# Fitting an antibody Fv to the KH-like domain of Der

A surface that mixes charged and nonpolar groups poses a chemical problem: a binder must cover the nonpolar parts while compensating the polar groups for the water they lose. The site considered here, on the KH-like domain of the GTPase Der from Acinetobacter baumannii, presented such a mixture across helices and loops.

Target sequence: LKVSPAKLTQILNDATDQHQPPTVQGRRIKMRYAHMGGQNPPTIVIHGNKVDKTPADYRRYLENVFRKVYKLEGTPVKIEFKTSE

Starting Fv: VH: EVQLVQSGAEVKKPGASVKVSCKASGYTFTDYQMHWVRQAPGQGLEWIGGIYPNDGDTIYRRKFQGRVTMTADTSTSTVYMELSSLRSEDTAVYYCARGEGGGSHYWGQGTLVTVSS VL: DVQVTQSPSSLSASVGDRVTITCRSSQSFSSTIGIDDLSWYLHKPGKAPQLLIYEADNRASGVPDRFSGSGSGTDFTLTISSLQPEDFATYYCMQYLKNRPTFGQGTKVEIK

In silico complex, binder last:
């Protein structure tokens, strides 16, 4: 599975618009963009501010979104977070 | 096994405050949001607010903003909900429920709070 | 706040009947991400609410097959295919948009 960063980021933006990430120390976790990281398993790398603080339930929400959109039911989808700066 | 055990029933006068606890066990406490939901006699379920225990981030229903405070103690895996300036209409059973995105499978047993003069 | 409206407010039915309860959200879930975070609960006096359906159409663990959920966007339905005596309860839908869940006002199901 290969998906462009633009398409992944569009899906990410739609997901975070429907259900915002929580705050950490009074600041909203910001998920700025996404790209593919690996293929076995399919891995999506999400860059942003404080994204490494994302709670497990929100991570599962994003995994489910990407799994559903790309029809990967029954396939593990891995999310990796990379905090900017 | 996931369990949510709440504190016992409370009787309060109008204008007082009440603090209800919810002790969690059987899972990683900081991985999940905790919600508080109440039901007044003859009424439906009403969401009050939620807290992420990992950093204490809270979101309250607007009608409770300014009267509710939720906190978490990670050392005891316990969340608290404090409701101030109590009125008779705050008489209700209060539940904690673990947030799981798409629904709450785990609920506390409920805590009856009675506000009467 | 997102408003959620259930219909009907109450109903009476016999054991074996098919029961349908509807729920409408004032805001739509996204069609592009394919997850409608709407759930259904059963609630009996003196007991904690019990999750029946999550994400619109997934049955929670241990919930009998007679319970099913459907719908997307703004309109959702809970169906009980063959009402049983233990299904006498009040049913709630709950939407979860914008980090602020909202329950419907409830539907009381009474067995004749």
């Amino acid at each position: 599975l290969k998906v462009s960063p633009a398409k992944l980021t569009q899906i990410l933006n739609d997901a975070t618009d429907q259900h915002q990430p929580p705050t950490v120390q009074g600041r909203r976790i910001k998920m700025r963009y996404a790209h593919m990281g690996g293929q076995n398993p399919p891995t999506i790398v999400i860059h942003g501010n404080k994204v490494d603080k994302t709670p497990a339930d929100y991570r599962r929400y994003l995994e489910n979104v990407f799994r559903k959109v790309y029809k990967l039911e029954g396939t593990p989808v891995k999310i990796e977070f990379k905090t900017s700066e | 096994e996931v369990q949510l055990v709440q504190s016992g029933a409370e009787v309060k006068k109008p204008g007082a405050s009440v603090k209800v606890s919810c002790k969690a066990s059987g899972y990683t406490f900081t991985d999940y949001q905790m919600h508080w939901v109440r039901q007044a006699p003859g009424q439906g379920l009403e969401w009050i607010g939620g807290i992420y225990p990992n950093d204490g981030d809270t979101i309250y229903r607007r009608k409770f903003q300014g009267r509710v405070t939720m906190t978490a103690d990670t050392s005891t895996s316990t969340v608290y909900m404090e409701l101030s300036s109590l009125r008779s209409e705050d008489t209700a059973v209060y539940y904690c429920a673990r947030g799981e995105g798409g629904g709450s499978h785990y609920w506390g047993q409920g805590t009856l709070v009675t506000v009467s003069s | 706040d997102v408003q959620v409206t259930q219909s009907p407010s109450s109903l009476s039915a016999s054991v074996g009947d098919r029961v349908t309860i509807t729920c409408r959200s004032s805001q739509s879930f996204s069609s592009t991400i394919g997850i409608d975070d709407l759930s259904w609960y059963l609630h009996k006096p003196g007991k904690a609410p019990q999750l029946l359906i999550y994400e619109a159409d997934n049955r929670a663990s241990g919930v009998p097959d007679r319970f099913s959920g459907s719908g997307s966007g703004t309109d959702f339905t809970l169906t009980i295919s063959s009402l049983q005596p233990e299904d006498f309860a009040t049913y709630y839908c709950m939407q979860y948009l914008k980090n602020r869940p909202t329950f419907g006002q409830g539907t009381k199901v009474e067995i004749k």

Every structure and binding outcome here was computed, not measured. Numbering is sequential along each chain. Binder residues carry the prefix VH or VL, and all others belong to the target. Each variant was built from, and compared with, the best design so far, called the working design.

## VH p.Gln33Arg, p.Glu100Asp and p.Gly101Tyr; VL p.Thr32Ser

Of the residues replaced, VH Gln33 made a backbone hydrogen bond to target Asp57, and VL Thr32 bonded to Asp14. VH Glu100 and VH Gly101 had no lasting contacts. Predicted engagement of the target intensified, and this variant became the working design.

VH Tyr101 lay against target His19, Asp57, Tyr58 and Tyr61. VL Ser32 kept the Asp14 bond, while VH Arg33 only grazed the target. An aromatic ring filling space left empty by glycine offered a likely explanation, although no mutation was tested alone.

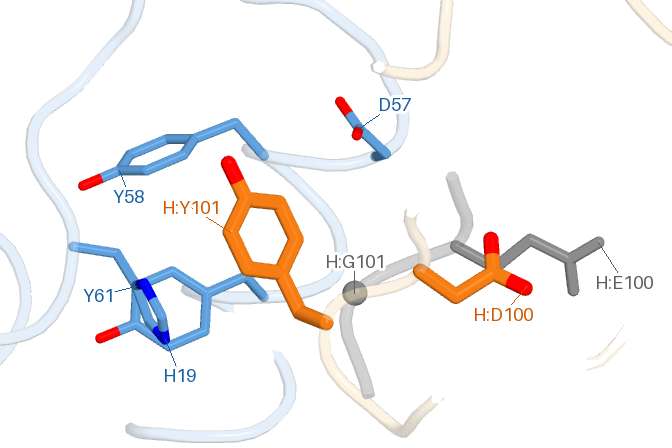
VH p.Gly101Tyr and p.Glu100Asp are shown with old side chains gray, new ones orange, and target His19, Asp57, Tyr58 and Tyr61 blue. The close-ups each come from a single predicted structure, whose polar contacts are dashed; the text goes by what most predictions agree on, which may be fewer bonds.

## VH p.Tyr32Ser

This mutation removed a tyrosine that rested against target Asp57 and Arg60 and hydrogen-bonded to the latter. It seemed to help predicted binding and was carried forward.

The serine scarcely reached either residue, so the contacts did not explain the gain. Possibly the rigid ring had fitted awkwardly beside these charged groups.

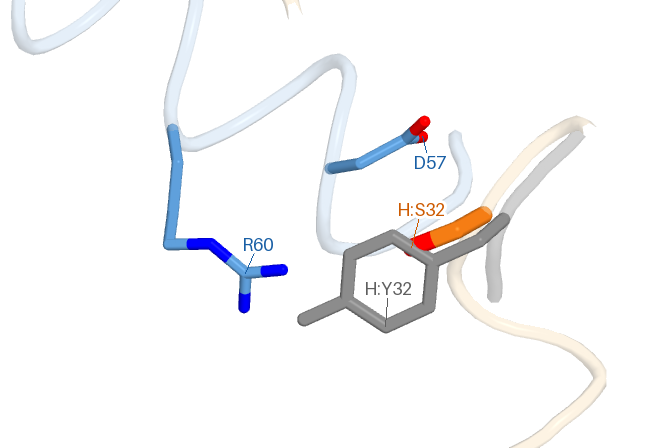
VH p.Tyr32Ser is shown beside target Asp57 and Arg60.

## VH p.Ser32Tyr and p.Arg33Gln; VL p.Asn58Thr and p.Pro101Ile

The VH mutations restored two starting residues. Beforehand, VH Ser32 had brushed target Asp57 and Arg60, and VH Arg33 had brushed target Gln20 and Asp57. Neither VL residue had a steady contact. Owing to these mutations, the modelled complex weakened, and they were dropped.

VH Tyr32 met Arg60 and VH Gln33 bonded to target Asp57, but VH Asp31 lost its backbone bond to that aspartate. The result agreed with the earlier preference for serine over tyrosine, without isolating it.

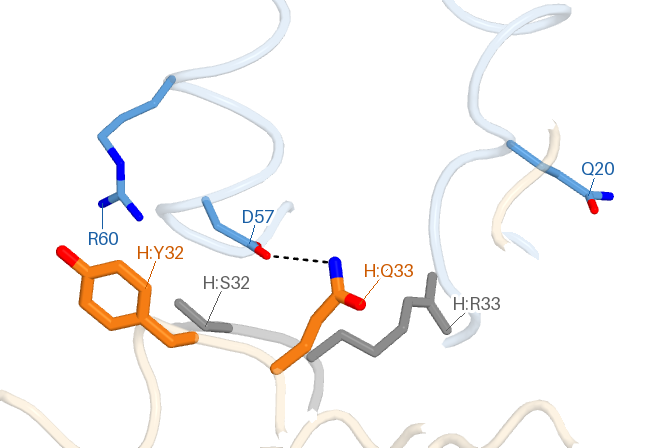
VH p.Ser32Tyr and p.Arg33Gln are shown with target Gln20, Asp57 and Arg60.

## VH p.Ser32Tyr, p.Arg33Gln and p.Tyr101Gly; VL p.Leu97Ile

The same two reversions accompanied replacement of VH Tyr101, which spanned target His19, Asp57, Tyr58 and Tyr61, and of VL Leu97, which touched Gln18. In brief, the prediction was far worse, and the working design stood.

Glycine and isoleucine made only glancing contacts, and the VL chain lost hydrogen bonds to Gln18 and His19. The steeper fall than in the preceding variant suggested that the VH Tyr101 ring mattered, though the VL mutations also differed.

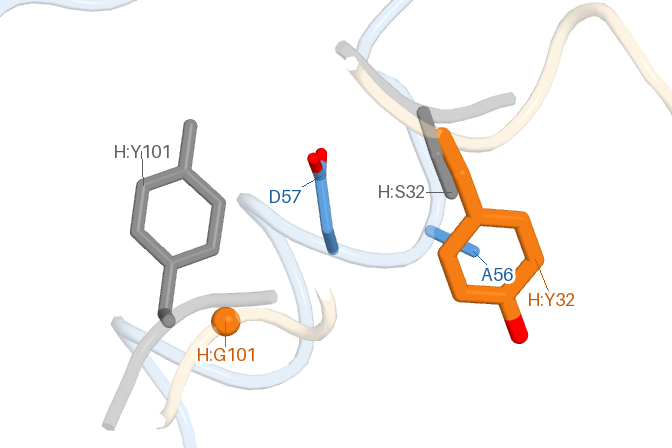
VH p.Tyr101Gly and p.Ser32Tyr are shown near target Ala56 and Asp57, with the old binder overlaid on the new pose.

## VH p.Ser32Tyr; VL p.Phe29Ile, p.Ser32Thr and p.Asp37Ser

Before these substitutions, VH Ser32 and VL Phe29 made marginal contacts, while VL Ser32 and VL Asp37 hydrogen-bonded to Asp14 and His19, respectively. The mutant was expected to bind far less avidly than the working design and was set aside.

VL Thr32 and VL Ser37 preserved those bonds, and VL Ile29 made a backbone bond to Gln18. However, VH Tyr32 settled on target Asp57 as VH Asp31 and VH Tyr52 each lost a contact with it. The returning ring may have disturbed its neighbors, but its share of the loss was unresolved.

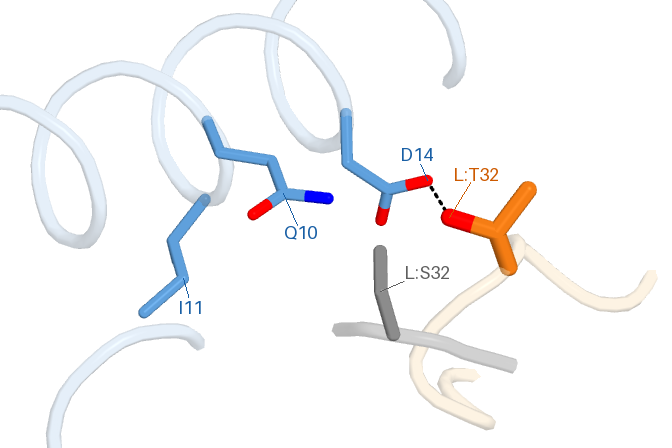
VL p.Ser32Thr is shown with target Gln10, Ile11 and Asp14.

## VL p.Glu55His

Histidine replaced a glutamate that hydrogen-bonded to Asn64 and formed a salt bridge with Lys68. In terms of predicted binding, this made the binder far inferior to the working design, so glutamate stayed.

VL His55 made only a backbone hydrogen bond to Lys68, and contacts shifted at the distant loop around Thr23. A shorter, mostly neutral side chain probably could not replace a carboxylate facing lysine.

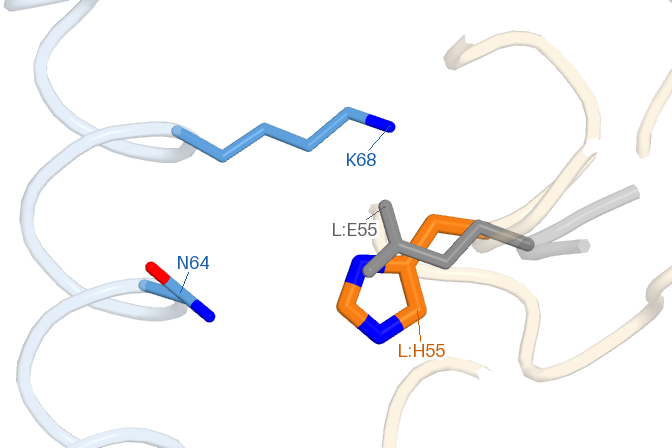
VL p.Glu55His is shown with target Asn64 and Lys68.

## VL p.Gly34Tyr

Here tyrosine replaced a glycine that only skimmed Lys68. Predicted engagement of the target probably waned, and glycine was retained.

The ring lay on Lys68 and Val69, but the salt bridge from VL Lys98 to Asp17 disappeared, as did a bond from VH Asp57 to Thr23. Accommodating the ring may have cost more elsewhere than it gained locally.

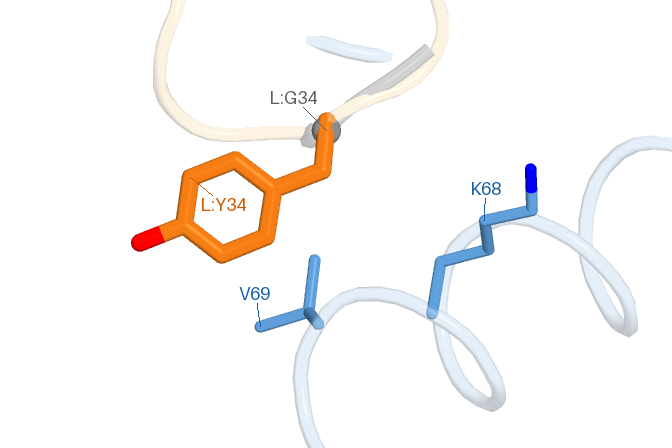
VL p.Gly34Tyr is shown beside target Lys68 and Val69.

## VL p.Lys98Asn

The lysine exchanged here formed a salt bridge with Asp17, bonded to its backbone, and shared a main-chain hydrogen bond with Gln18. The mutation seemed to matter little for predicted binding and was not adopted.

Asparagine kept only the Gln18 bond. The salt bridge was perhaps worth little, as is common when water competes for both charges.

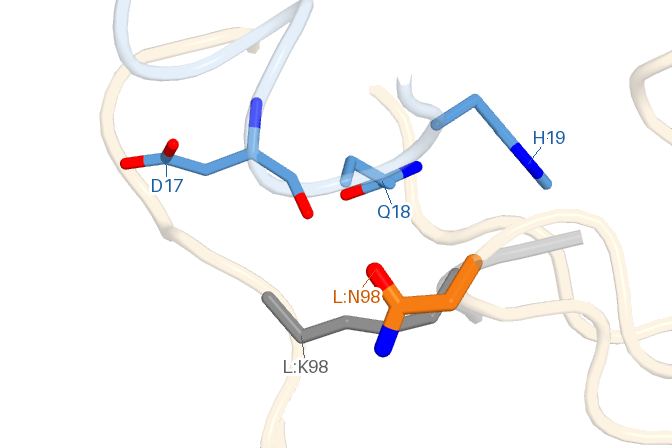
VL p.Lys98Asn is shown with target Asp17, Gln18 and His19.

## VH p.Asn54Gly and p.Gly102Pro; VL p.Ser32Thr and p.Pro101Ile

Among the outgoing residues, VL Ser32 bonded to Asp14, VH Asn54 grazed Pro55, and the others had no persistent contact. With these mutations, the modelled complex stayed about as strong as before, and the working design was unchanged.

VL Thr32 kept the bond and added packing against Asp14, while the other new residues made no steady contact. These positions appeared tolerant, although opposing effects could have cancelled.

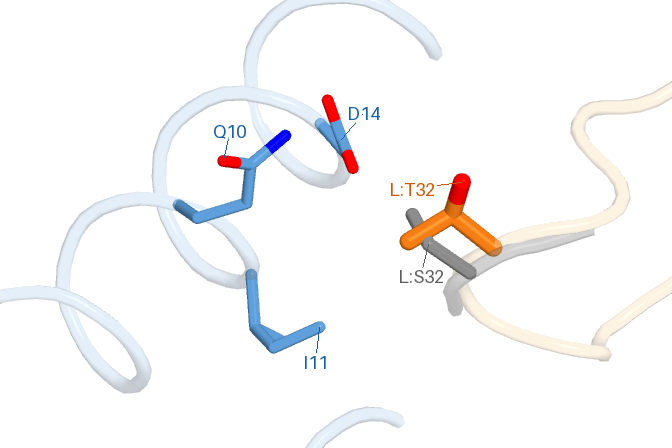
VL p.Ser32Thr is shown near target Gln10, Ile11 and Asp14.

## VH p.Asp55Ile

Isoleucine replaced an aspartate that touched Val24 and hydrogen-bonded to the backbone of Gln25. In a word, the prediction was better, though only slightly, and this variant became the working design.

VH Ile55 nestled against Pro22, Val24 and Pro55. A branched hydrocarbon plausibly suited this nonpolar patch better than a carboxylate did. Lost hydrogen bonds and new approaches between like charges, VH Arg98 to target Arg60 and VH Asp100 to target Asp57, may have limited the benefit.

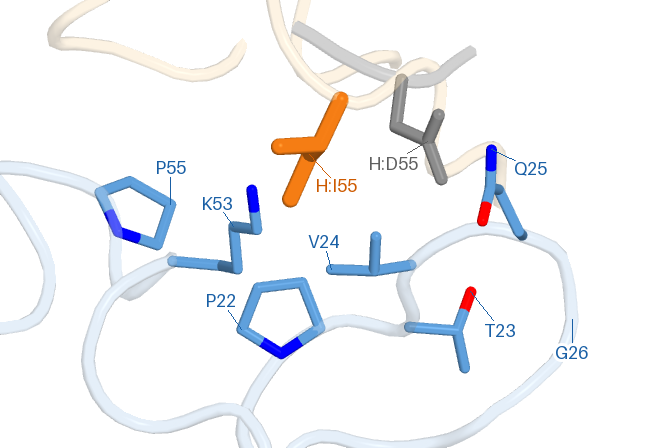
VH p.Asp55Ile is shown among target residues including Pro22, Val24, Gln25 and Pro55.

## VH p.Asp57Ser

This mutation shortened an aspartate that lay against Pro22 and Thr23 and bonded to both the backbone and side chain of Thr23. The mutant was expected to bind less avidly than the working design and was discarded.

Serine preserved the hydrogen bonds but lost Pro22, and VH Ile55 lost Pro55. Aspartate therefore seemed to contribute through its reach, or through the stronger bonds a charged acceptor can form.

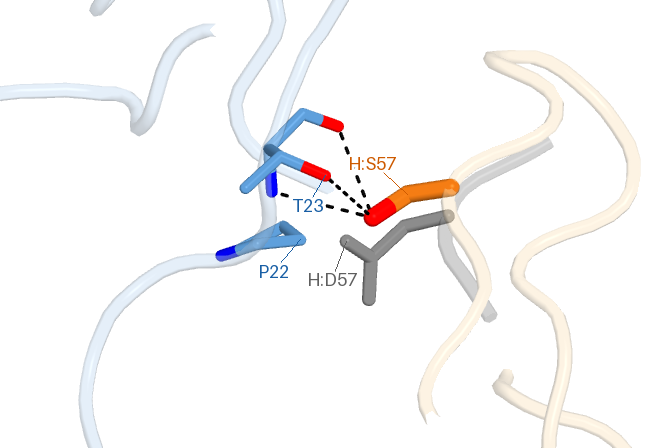
VH p.Asp57Ser is shown with target Pro22 and Thr23.

## VH p.Ser32Arg

Arginine replaced the serine that lightly touched target Asp57 and Arg60. In terms of predicted binding, the variant was on par with the working design, which kept serine.

VH Arg32 leaned on target Asp57 but came close to the positive Arg60, so attraction and repulsion may have balanced. Tolerance of so large a residue suggested that size alone had not been the difficulty with tyrosine.

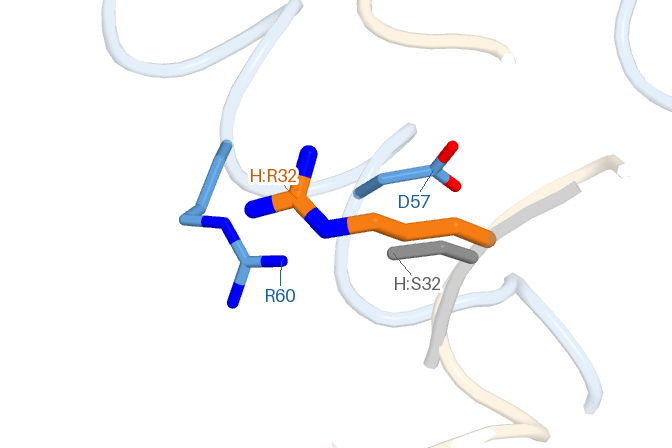
VH p.Ser32Arg is shown beside target Asp57 and Arg60.

## VH p.Arg33Tyr and p.Tyr52Phe; VL p.Asp37Tyr and p.Leu97Ser

Both replaced VH residues hydrogen-bonded to target Asp57, and VH Tyr52 also covered Pro22 and Pro55. VL Asp37 bonded to His19, and VL Leu97 rested on Gln18. Predicted engagement of the target waned sharply, and the variant was dropped.

The binder could not be placed reliably, leaving no new contacts to interpret. Removal of the tyrosine hydroxyl or crowding by the added rings remained conjectures.

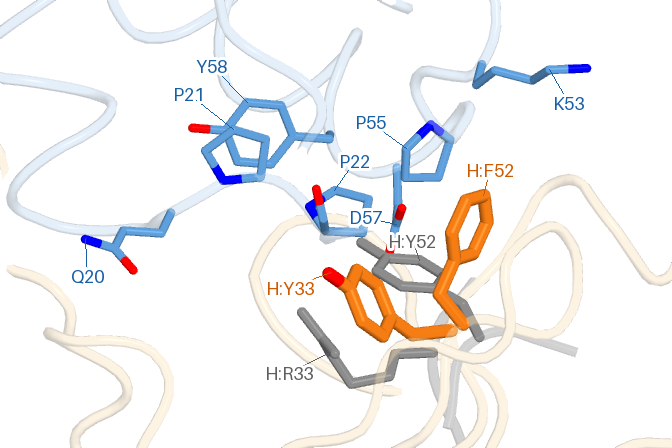
VH p.Tyr52Phe and p.Arg33Tyr are shown with target residues including Pro22, Pro55 and Asp57.

## VH p.Asp100Leu; VL p.Ser30Gly, p.Tyr96Glu and p.Lys98Gly

Before mutation, VH Asp100 sat near the like-charged target Asp57. VL Ser30 made a backbone bond to Gln18, VL Tyr96 lay against His19, and VL Lys98 held Asp17 and Gln18. The combination seemed to hurt predicted binding and was not kept.

VH Leu100 removed the charge conflict but hardly reached the target. VL Gly30 lost contact, VL Glu96 merely brushed His19, and VL Gly98 retained only its main-chain bond. Thinner coverage of Asp17 through His19 probably outweighed any electrostatic relief.

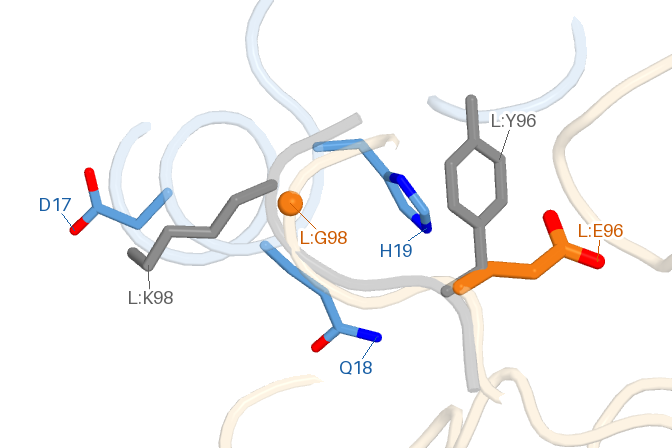
VL p.Lys98Gly and p.Tyr96Glu are shown with target Asp17, Gln18 and His19.

## VH p.Ser32Tyr, p.Arg33Gln and p.Ile55Asp; VL p.Ser32Thr

These mutations all restored starting residues. VH Ser32 had grazed target Asp57 and Arg60, VH Arg33 had made a backbone bond to that aspartate, VH Ile55 had covered the nonpolar patch, and VL Ser32 had bonded to Asp14. Owing to the reversions, the modelled complex weakened greatly, and none was adopted.

VH Asp55 made only faint contacts. VH Tyr32 returned to Arg60 and VH Gln33 bonded to target Asp57, while VH Asp31 again lost its backbone bond. Because VH Tyr101 was still present, that ring alone seemed insufficient to account for the accumulated gains.

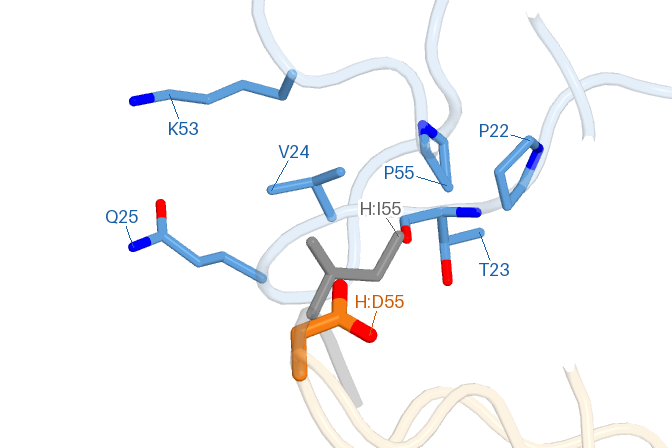
VH p.Ile55Asp is shown among target residues including Pro22, Val24 and Pro55.

## What the target asked of a binder

The best design overall carried VH p.Tyr32Ser, p.Gln33Arg, p.Asp55Ile, p.Glu100Asp and p.Gly101Tyr, together with VL p.Thr32Ser. Its interface was confidently modelled, and its predicted binding was far better than that of the starting Fv.

Final Fv: VH: EVQLVQSGAEVKKPGASVKVSCKASGYTFTDSRMHWVRQAPGQGLEWIGGIYPNIGDTIYRRKFQGRVTMTADTSTSTVYMELSSLRSEDTAVYYCARGDYGGSHYWGQGTLVTVSS VL: DVQVTQSPSSLSASVGDRVTITCRSSQSFSSSIGIDDLSWYLHKPGKAPQLLIYEADNRASGVPDRFSGSGSGTDFTLTISSLQPEDFATYYCMQYLKNRPTFGQGTKVEIK

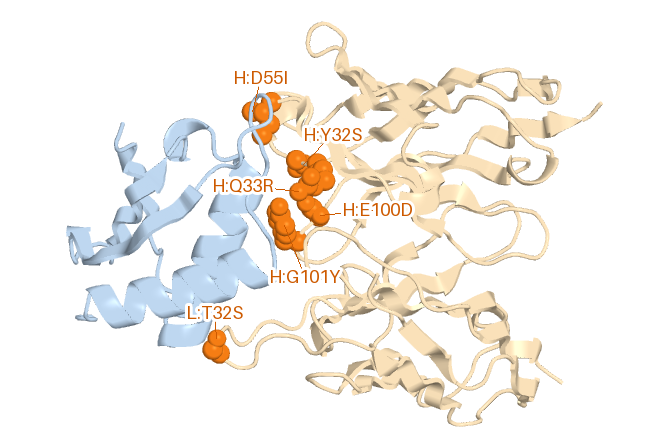
The whole final complex is shown with the target pale blue, the binder pale orange, and side chains that differ from the start as orange spheres.

In VH, the predictions favored designs with an aromatic ring at position 101 against His19, Tyr58 and Tyr61, and, more modestly, a nonpolar side chain at 55 against Pro22, Val24 and Pro55. They preferred aspartate to serine at VH 57, facing Thr23. VH Asp31 and VH Tyr52 held target Asp57, although neither was varied alone. At VH 32, serine or arginine served, and tyrosine was best avoided.

In VL, the predictions favored glutamate at 55, near Asn64 and Lys68, although its bonds were not steady in the final model, and probably glycine at 34. The unvaried VL Ile33 and VL Ile35 supplied nonpolar contact around Val65, while VL Asp37, VL Tyr96 and VL Leu97 offered hydrogen bonding and packing around Gln18 and His19. Combinations that altered those last three were disfavored, whereas the charge at VL 98 appeared dispensable. Overall, the predictions favored side chains that matched the local chemistry without displacing contacts elsewhere.